# Substitutions in an antibody Fv modelled against cingulin

The target, cingulin from Streptococcus sanguinis: MLDRKERQKLDDAHDLRLKQFFRAEVILDSRMEEFEQHSHGLMEKVMEAFRAVPDASASPYLYKLEENLHDYRKEYNGMIDDILEQRYHENRSYYQKLDEK

The starting heavy and light variable domains: VH: QVHLVQSGSELKKPGASVKVSCKASGYPISKHLIKWVRQAPGQGLEWMGWIFPRFDGPAYAQGFTGRFVFSLDTSVDTAFLEISSLKTEDTGIYYCATNNYPRLKPGESIFDGLDVWGRGTLVTVSS VL: QSVLTQPPSASGTPGQSVNISCSGSSSNIGYYYVYWYQQLPGTAPKLLIYRNNNRPSGVPDRFSGSKSDTSASLAISGLRSEDEADYYCATSYSGRRRILFGGGTKLTVL

This is the structural model for those sequences.
């Protein structure tokens, strides 16, 4: 049983937290996109450099770049999952507070 | 639950323009990220981009950065897709879709799957 | 540039099971969630599976999704004539803000 002022304060805080989670998700997503573009660009530069060196192989360096991209994607997915989990708990907490009034 | 109601079929000539509407009901459109999807006749689904009022401007998929414009009028809870300089290859069904933000399922992102779809607007471009 | 490959068609008889494959790469299915959409003739797509293997409310449990490495699969058991539809896999690439659809699979129930 929340009065109008208490309900509005609760709703405003909830909306602010949801906006923060959304912005965090977009920022991380943007960083992932930038890193993938950069990684693929480096792979292209490595392949071009080794085209001019007939007795050398690019494979060890390409393998390392793929490992770095894999590790970055794994970290990114973990951070996204944390944000989505926190948003889920925020929603549950909010509706619980509405019921407890 | 949000519901999306799209405008009716359009028949246009090449070179004309068309504006497809997608009206939200149940919740304000200002709370929803609206995605647009095209389906050419007998073809698959093609993502065109999205618009979300809580973020800077619309985002367009590659290939949709020219003649296609997404917009919103929150006073009537309606999203719009405008296609200018129509070509015959623009013929198809145009869907608007969203998810139930902010009441997403556990672990679901606002960029995740599309569980609310309009019925589609058929745009036919022919001489 | 990314492509999700589905067989263009699939078929089965009532009561049997069918699997619809979706082949991608390490840059899409390998890192991002997979979604499946059912499109009945003349209707809008409907979300069938989200986040690899979850069903929305109202989707029967005879529909199931799975993902392994860079491929995904939609399994439909106990086929019914109303399952005759087009099925699309979808995922992301270069982050979660983008959607990539497979070419679709037309399921015929004989």
């Amino acid at each position: 049983m929340l009065d109008r002022k208490e309900r509005q304060k609760l709703d405003d805080a909830h909306d602010l937290r949801l906006k923060q989670f959304f912005r965090a998700e977009v920022i991380l997503d943007s960083r992932m996109e930038e890193f993938e573009q950069h990684s693929h660009g480096l792979m292209e530069k490595v392949m071009e450099a080794f085209r001019a060196v007939p007795d050398a192989s690019a494979s060890p360096y390409l393998y390392k770049l793929e490992e770095n991209l894999h590790d970055y994607r794994k970290e990114y997915n973990g951070m996204i999952d944390d944000i989505l989990e926190q948003r889920y708990h925020e929603n549950r907490s909010y509706y619980q507070k509405l019921d407890e009034k | 639950q949000v519901h999306l109601v799209q405008s009716g079929s359009e028949l246009k000539k090449p070179g004309a323009s068309v504006k497809v509407s997608c009206k939200a009901s149940g919740y304000p459109i200002s709370k929803h990220l609206i995605k647009w999807v095209r389906q050419a006749p007998g073809q698959g689904l093609e993502w065109m981009g999205w618009i979300f009022p809580r973020f800077d401007g619309p985002a367009y998929a590659q290939g949709f950065t020219g003649r296609f414009v997404f917009s919103l009028d929150t006073s009537v809870d309606t999203a719009f897709l405008e296609i200018s300089s129509l070509k015959t290859e623009d013929t198809g069904i145009y869907y608007c879709a969203t998810n139930n933000y902010p009441r997403l399922k556990p672990g679901e992102s606002i960029f995740d799957g599309l569980d609310v779809w309009g019925r589609g607007t058929l745009v036919t471009v022919s001489s | 540039q990314s492509v999700l490959t589905q067989p263009p068609s699939a078929s089965g008889t009532p009561g049997q099971s069918v699997n619809i494959s979706c082949s991608g790469s390490s840059s899409n299915i390998g890192y991002y969630y997979v979604y499946w959409y059912q499109q009945l003739p003349g209707t809008a797509p409907k979300l069938l599976i989200y986040r690899n293997n979850n069903r929305p409310s109202g989707v029967p449990d005879r529909f199931s999704g799975s993902k392994s490495d860079t491929s995904a699969s939609l399994a439909i058991s106990g086929l019914r004539s109303e399952d005759e539809a087009d099925y699309y896999c979808a995922t992301s690439y270069s982050g979660r803000r983008r959607i990539l659809f497979g070419g679709g699979t037309k399921l015929t129930v004989l």

Residues are numbered sequentially along each chain, rather than by an antibody convention. All structures and binding effects described here were computed, not measured, and may be mistaken.

The site lay on the target's helices. In the starting model, heavy CDR-H2 and CDR-H3 gathered around target F22 and V26, with CDR-H3 extending to L84, R87 and Y88. Light CDR-L3 faced the acidic target residues D29, E33 and E36, while light CDR-L1 reached H70 and R73. Each variant was compared with the parent sequence, meaning the best design found up to that point.

## Heavy I110Y

Grafting heavy I110Y onto the starting sequence greatly improved its predicted grip on the target. The isoleucine, in CDR-H3, had rested against target F22. Tyrosine kept that contact and also reached target R87, while heavy F55 traded its contact with target V26 for one with K19.

An aromatic ring offers a broad face to both a phenylalanine and the long side chain of an arginine, so it plausibly filled this space better. The R87 contact came and went in later models, however, and may not have been the whole explanation. This variant became the parent sequence.

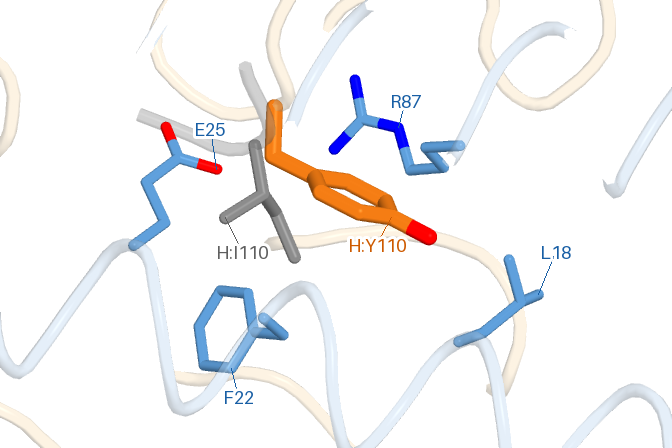
Heavy I110Y is shown with target L18, F22, E25 and R87, with the old side chain in gray, the new one in orange and the target's residues in blue. In every panel, a dashed line is a polar contact in that particular model; a bond that most other predictions lack is treated as absent in the text.

## Heavy F55E/light Y32K

The heavy F55E/light Y32K variant was predicted to bind worse and was dropped. In CDR-H2, heavy F55 had lain across target L18, K19 and F22, whereas glutamate retained only F22. Light Y32, in CDR-L1, had merely grazed target M32 and Y76, and lysine made no lasting contact. Nearby, light S26 lost its backbone hydrogen bond to target R73, and light Y31 lost target H70 but gained Y76.

Placing a charge on a largely nonpolar patch was a likely cost, although the effects of the two substitutions could not be separated.

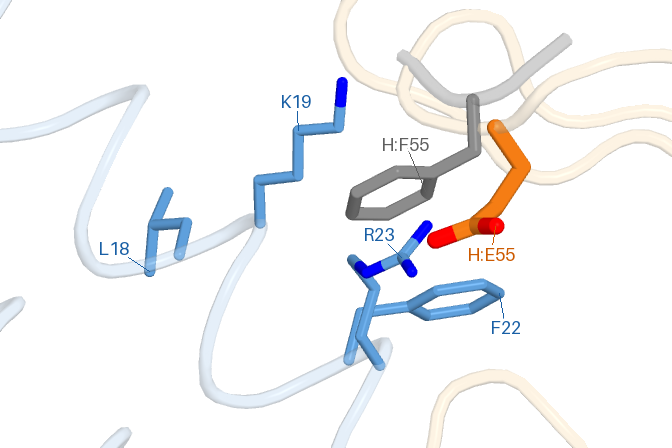
Heavy F55E is shown with target L18, K19, F22 and R23.

## Light S94M

All told, the light S94M variant was predicted to bind no differently. The serine, in CDR-L3, had touched target E33 and hydrogen-bonded to E36. Methionine gave up the bond and lay against target E33 and Q37. The added packing may have offset the lost polar interaction, or neither may have contributed much. Serine stayed in the parent sequence.

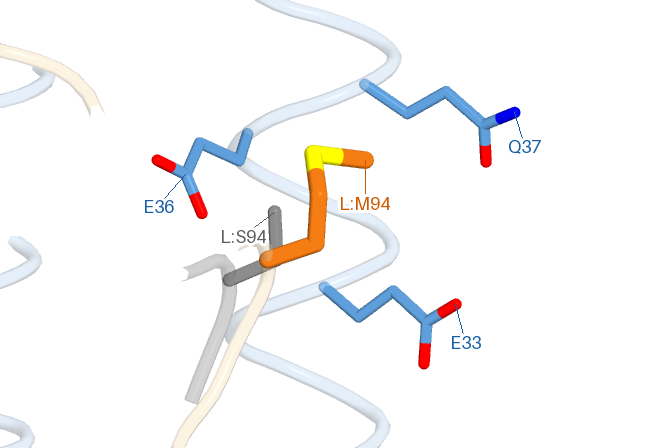
Light S94M is shown with target E33, E36 and Q37.

## Heavy G107K/light R97T

After heavy G107K/light R97T, the binder was expected to bind more tightly. Heavy G107, in CDR-H3, had only brushed target L84, and lysine now reached D81. Light R97, in CDR-L3, had formed salt bridges with target D29 and E33, hydrogen-bonded to S30 and touched V26. Threonine lost these interactions but preserved the packing and backbone hydrogen bond at D29, adding another hydrogen bond to that residue.

Elsewhere, heavy W50 met target V26, light Y31 and R96 gained hydrogen bonds to target N77, and heavy Y110 lost target R87. A compact hydroxyl side chain may have let the loops settle better than the long arginine had. Neither substitution could be credited alone, but the pair showed that losing salt bridges need not lower predicted affinity. Both entered the parent sequence.

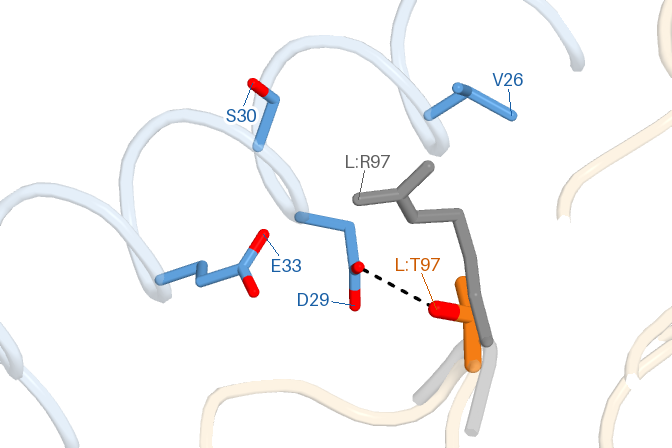
Light R97T is shown with target V26, D29, S30 and E33.

## Light Y31S/S94A

Carrying light Y31S/S94A, the binder was predicted to attach more firmly. In CDR-L1, serine gave up the tyrosine's contact with target H70 while keeping the contact with R73 and the backbone hydrogen bond to N77. At light position 94, serine had by now been touching only target E33, and alanine touched both E33 and E36.

Both side chains became smaller, which may have eased the light chain's approach to the helices. A backbone hydrogen bond needs no large side chain, and alanine has no hydroxyl to strip of water. The share of each substitution remained unknown, and both were carried forward.

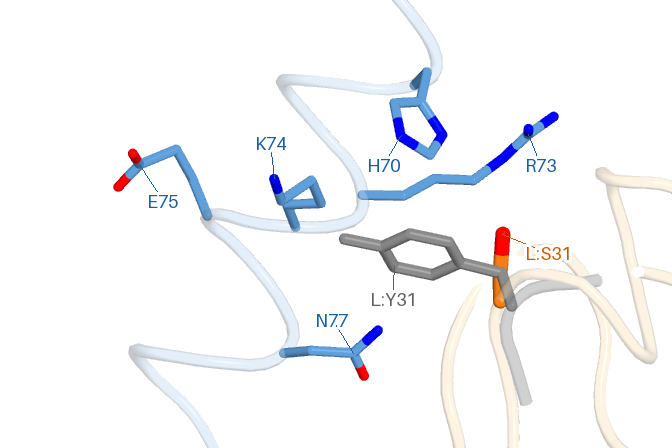
Light Y31S is shown with target H70, R73, K74, E75 and N77.

## Heavy L33F/light Y32P

Grafting heavy L33F/light Y32P onto the parent sequence greatly loosened its predicted grip. Heavy position 33, in CDR-H1, touched target F22 as either leucine or phenylalanine. Light Y32 had rested against target Y76, whereas proline met N77. Light S26 and S31 lost their backbone hydrogen bonds to target R73 and N77, respectively, and light T97 replaced heavy W50 against target V26.

Proline restricts the backbone and lacks an amide hydrogen, so it may have distorted CDR-L1. The larger phenylalanine could also have crowded the residues around target F22. The pair was discarded.

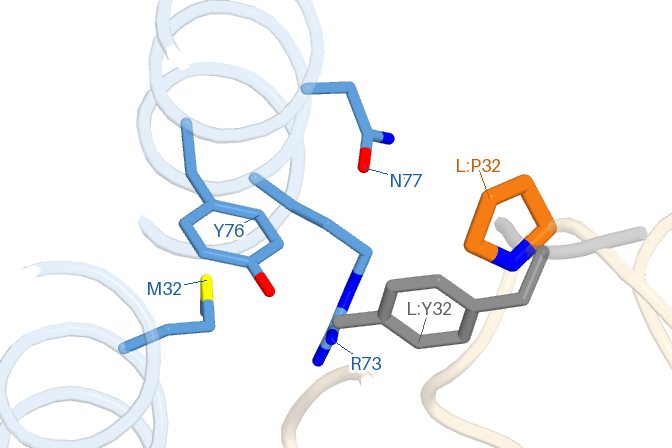
Light Y32P is shown with target M32, R73, Y76 and N77.

## Heavy N100T

The heavy N100T variant brought neither gain nor loss in predicted binding. Neither asparagine nor threonine at this CDR-H3 position made sustained contact with the target, consistent with a mild polar exchange outside the binding surface. The parent sequence was retained.

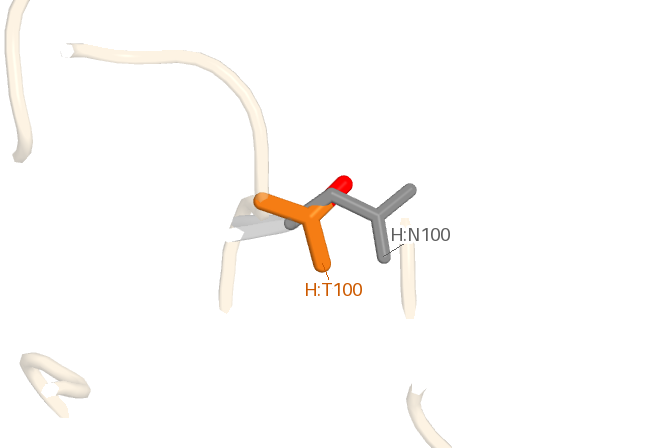
Heavy N100T is shown, with no target residue close enough to be drawn.

## Heavy P106F/K107T

Overall, the heavy P106F/K107T variant had about the same computed affinity as the parent sequence. Phenylalanine lay against target Y88, as proline had. Heavy K107 was by now only skimming target L84 and E85, and its replacement also met Y88. Heavy Y110 regained target R87. Extra packing around Y88 evidently offered no net advantage, and neither substitution was kept.

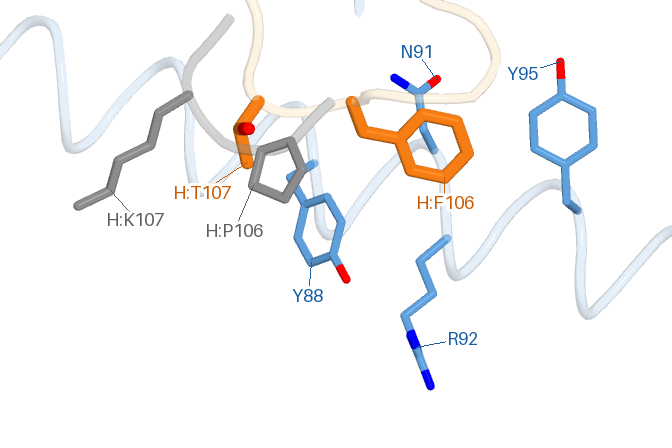
Heavy P106F/K107T is shown with target Y88, N91, R92 and Y95, with the old binder laid onto the new pose.

## Heavy P106M

After heavy P106M, the binder was expected to bind as before. Methionine maintained the contact with target Y88 and added a backbone hydrogen bond to R87. Heavy L104 and K105 gained backbone bonds to target R87 and N91, respectively, and K105 also touched Y95. The greater flexibility of a loop without this proline may have offset the new interactions, though the contacts did not settle the question. Proline was retained.

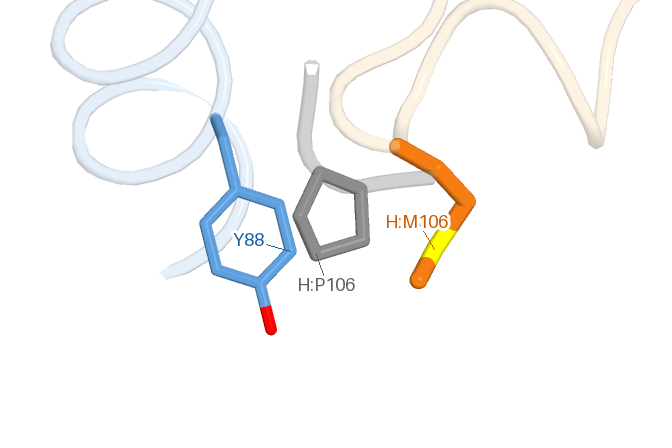
Heavy P106M is shown with target Y88.

## Heavy K105E

Carrying heavy K105E, the binder was predicted to attach about as firmly. Both lysine and glutamate made only glancing contact with target R87 and Y88. Reversing the charge near an arginine might have mattered in a close pairing, but this CDR-H3 side chain probably remained mostly in solvent. The substitution was not adopted.

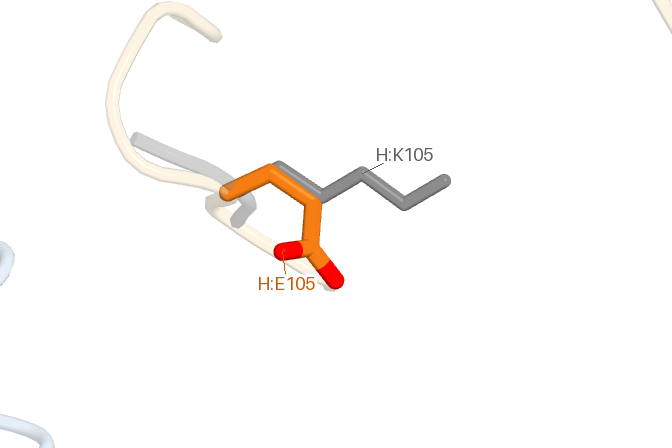
Heavy K105E is shown, with no target residue near enough to appear.

## Heavy H32L/N100T

Introducing heavy H32L/N100T left the modelled grip essentially unchanged. Neither position, in CDR-H1 and CDR-H3 respectively, engaged the target before or after substitution. Heavy F111 lost its contact with target E25 at no apparent net cost. The parent sequence stayed as it was.

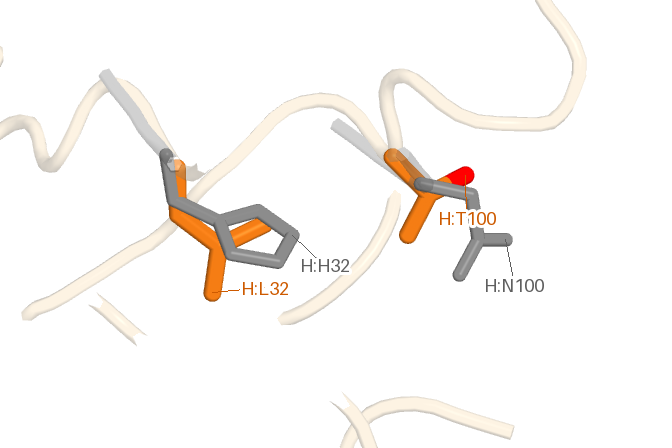
Heavy H32L/N100T is shown, with no target residue within drawing range.

## Heavy N100T/Y101P

The heavy N100T/Y101P variant was predicted to bind neither better nor worse. Both positions remained clear of the target, but the rest of CDR-H3 adjusted. Heavy R103 gained a backbone hydrogen bond to target N91, heavy L104 met target Y95, heavy Y110 met target R87, and heavy F111 lost target E25. The loop apparently accommodated proline here without benefiting from it, and the pair was set aside.

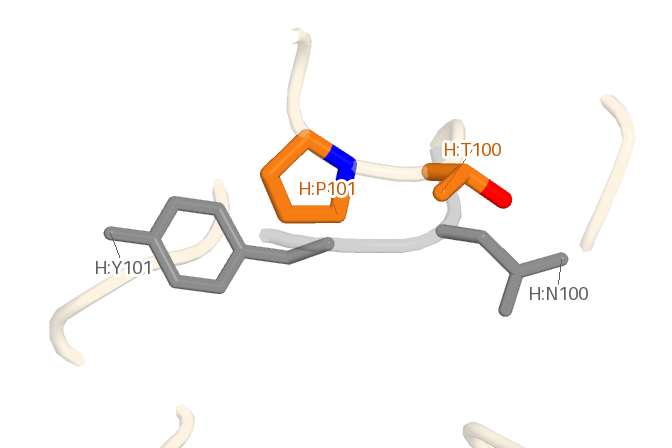
Heavy N100T/Y101P is shown, with no target residue close enough to include.

## Heavy R103F

On balance, the heavy R103F variant was expected to bind no differently. The CDR-H3 arginine had leaned on target Y95, whereas phenylalanine lay against R87 and made a backbone hydrogen bond to N91. Heavy P102 and L104 took up contact with target Y95. Meanwhile, heavy W50 lost target V26, and heavy S109 and F111 lost their hydrogen bond and packing, respectively, with target E25. Gains at the edge of the site may have balanced losses near its centre. Arginine was kept.

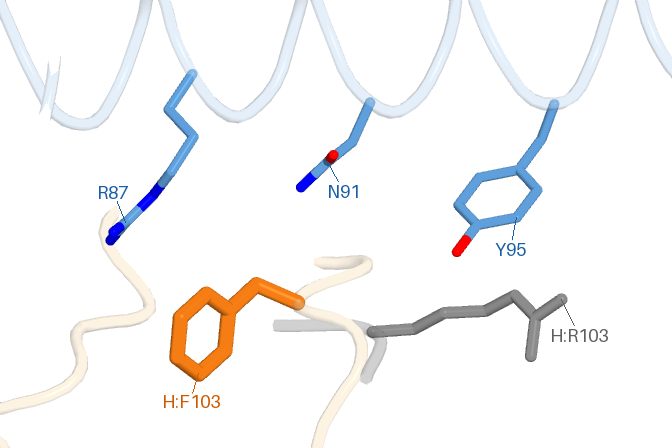
Heavy R103F is shown with target R87, N91 and Y95.

## Light G30E

After light G30E, predicted binding remained much as before. The CDR-L1 glycine had no persistent target contact, and glutamate only brushed target H70. A carboxylate without a close partner would be expected to stay hydrated and contribute little. The substitution was not carried forward.

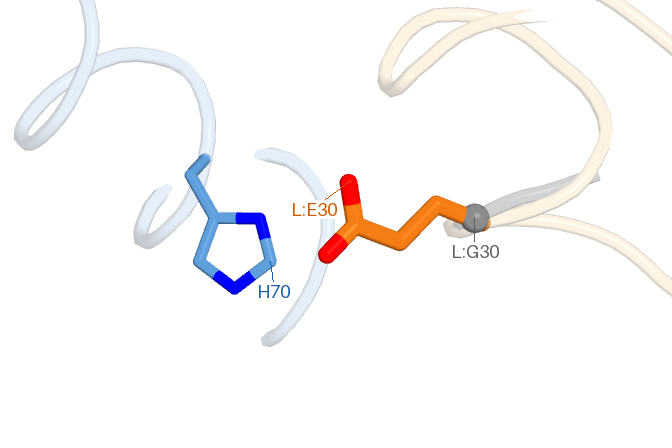
Light G30E is shown with target H70.

## Heavy K107Y

Carrying heavy K107Y, the binder was predicted to attach with similar firmness. In place of the lysine's marginal contacts with target L84 and E85, tyrosine lay against D81 and E85. These acidic residues probably offered little nonpolar surface for a ring to bury. The result also suggested that positive charge was dispensable here, though lysine stayed in the parent sequence.

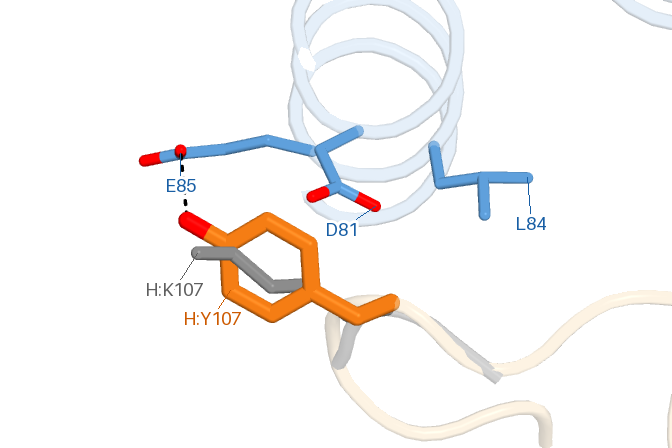
Heavy K107Y is shown with target D81, L84 and E85.

## What the target wants from a binder

The best design combined heavy G107K/I110Y with light Y31S/S94A/R97T. Its interface was modelled with confidence, and its predicted binding was far stronger than that of the starting Fv.

Its sequence was: VH: QVHLVQSGSELKKPGASVKVSCKASGYPISKHLIKWVRQAPGQGLEWMGWIFPRFDGPAYAQGFTGRFVFSLDTSVDTAFLEISSLKTEDTGIYYCATNNYPRLKPKESYFDGLDVWGRGTLVTVSS VL: QSVLTQPPSASGTPGQSVNISCSGSSSNIGSYYVYWYQQLPGTAPKLLIYRNNNRPSGVPDRFSGSKSDTSASLAISGLRSEDEADYYCATSYAGRTRILFGGGTKLTVL

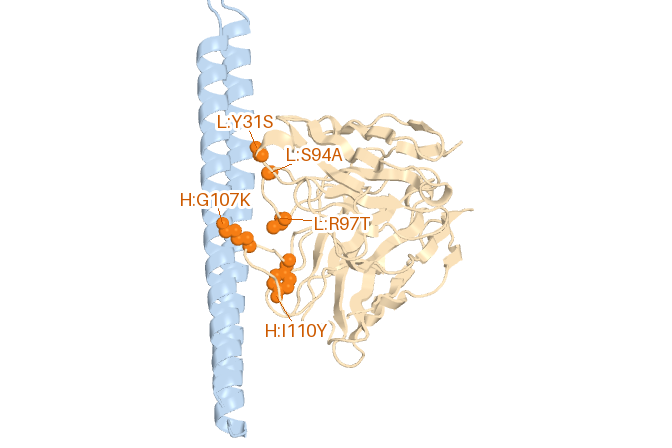
The whole final complex is shown with the target in pale blue, the binder in pale orange and the side chains that differ from the start as orange spheres.

The predictions favored an aromatic and nonpolar enclosure for target F22, supplied chiefly by heavy L33, W50, F52, F55, Y110 and F111. Tyrosine at heavy 110 was the only improvement isolated to a single substitution. Beside this cluster, heavy R54 paired with target D15 and heavy S109 hydrogen-bonded to target E25, though neither was varied.

On the light chain, the predictions favored compact residues, namely S31 near target R73 and N77, A94 against E33 and E36, and T97 bonded to D29, each introduced as part of a pair. Positive charge remained at light R96, which bridged to target D81, and light R98, which bridged to target D29 and E33.

The predictions argued against heavy F55E/light Y32K and especially heavy L33F/light Y32P. Each pair altered a residue next to target F22, removed the light Y32 ring and cost backbone hydrogen bonding in CDR-L1, so all three features appeared worth preserving. Further substitutions across heavy 100 to 107 were tolerated, but the extra contacts some made along the target's edge brought no predicted gain.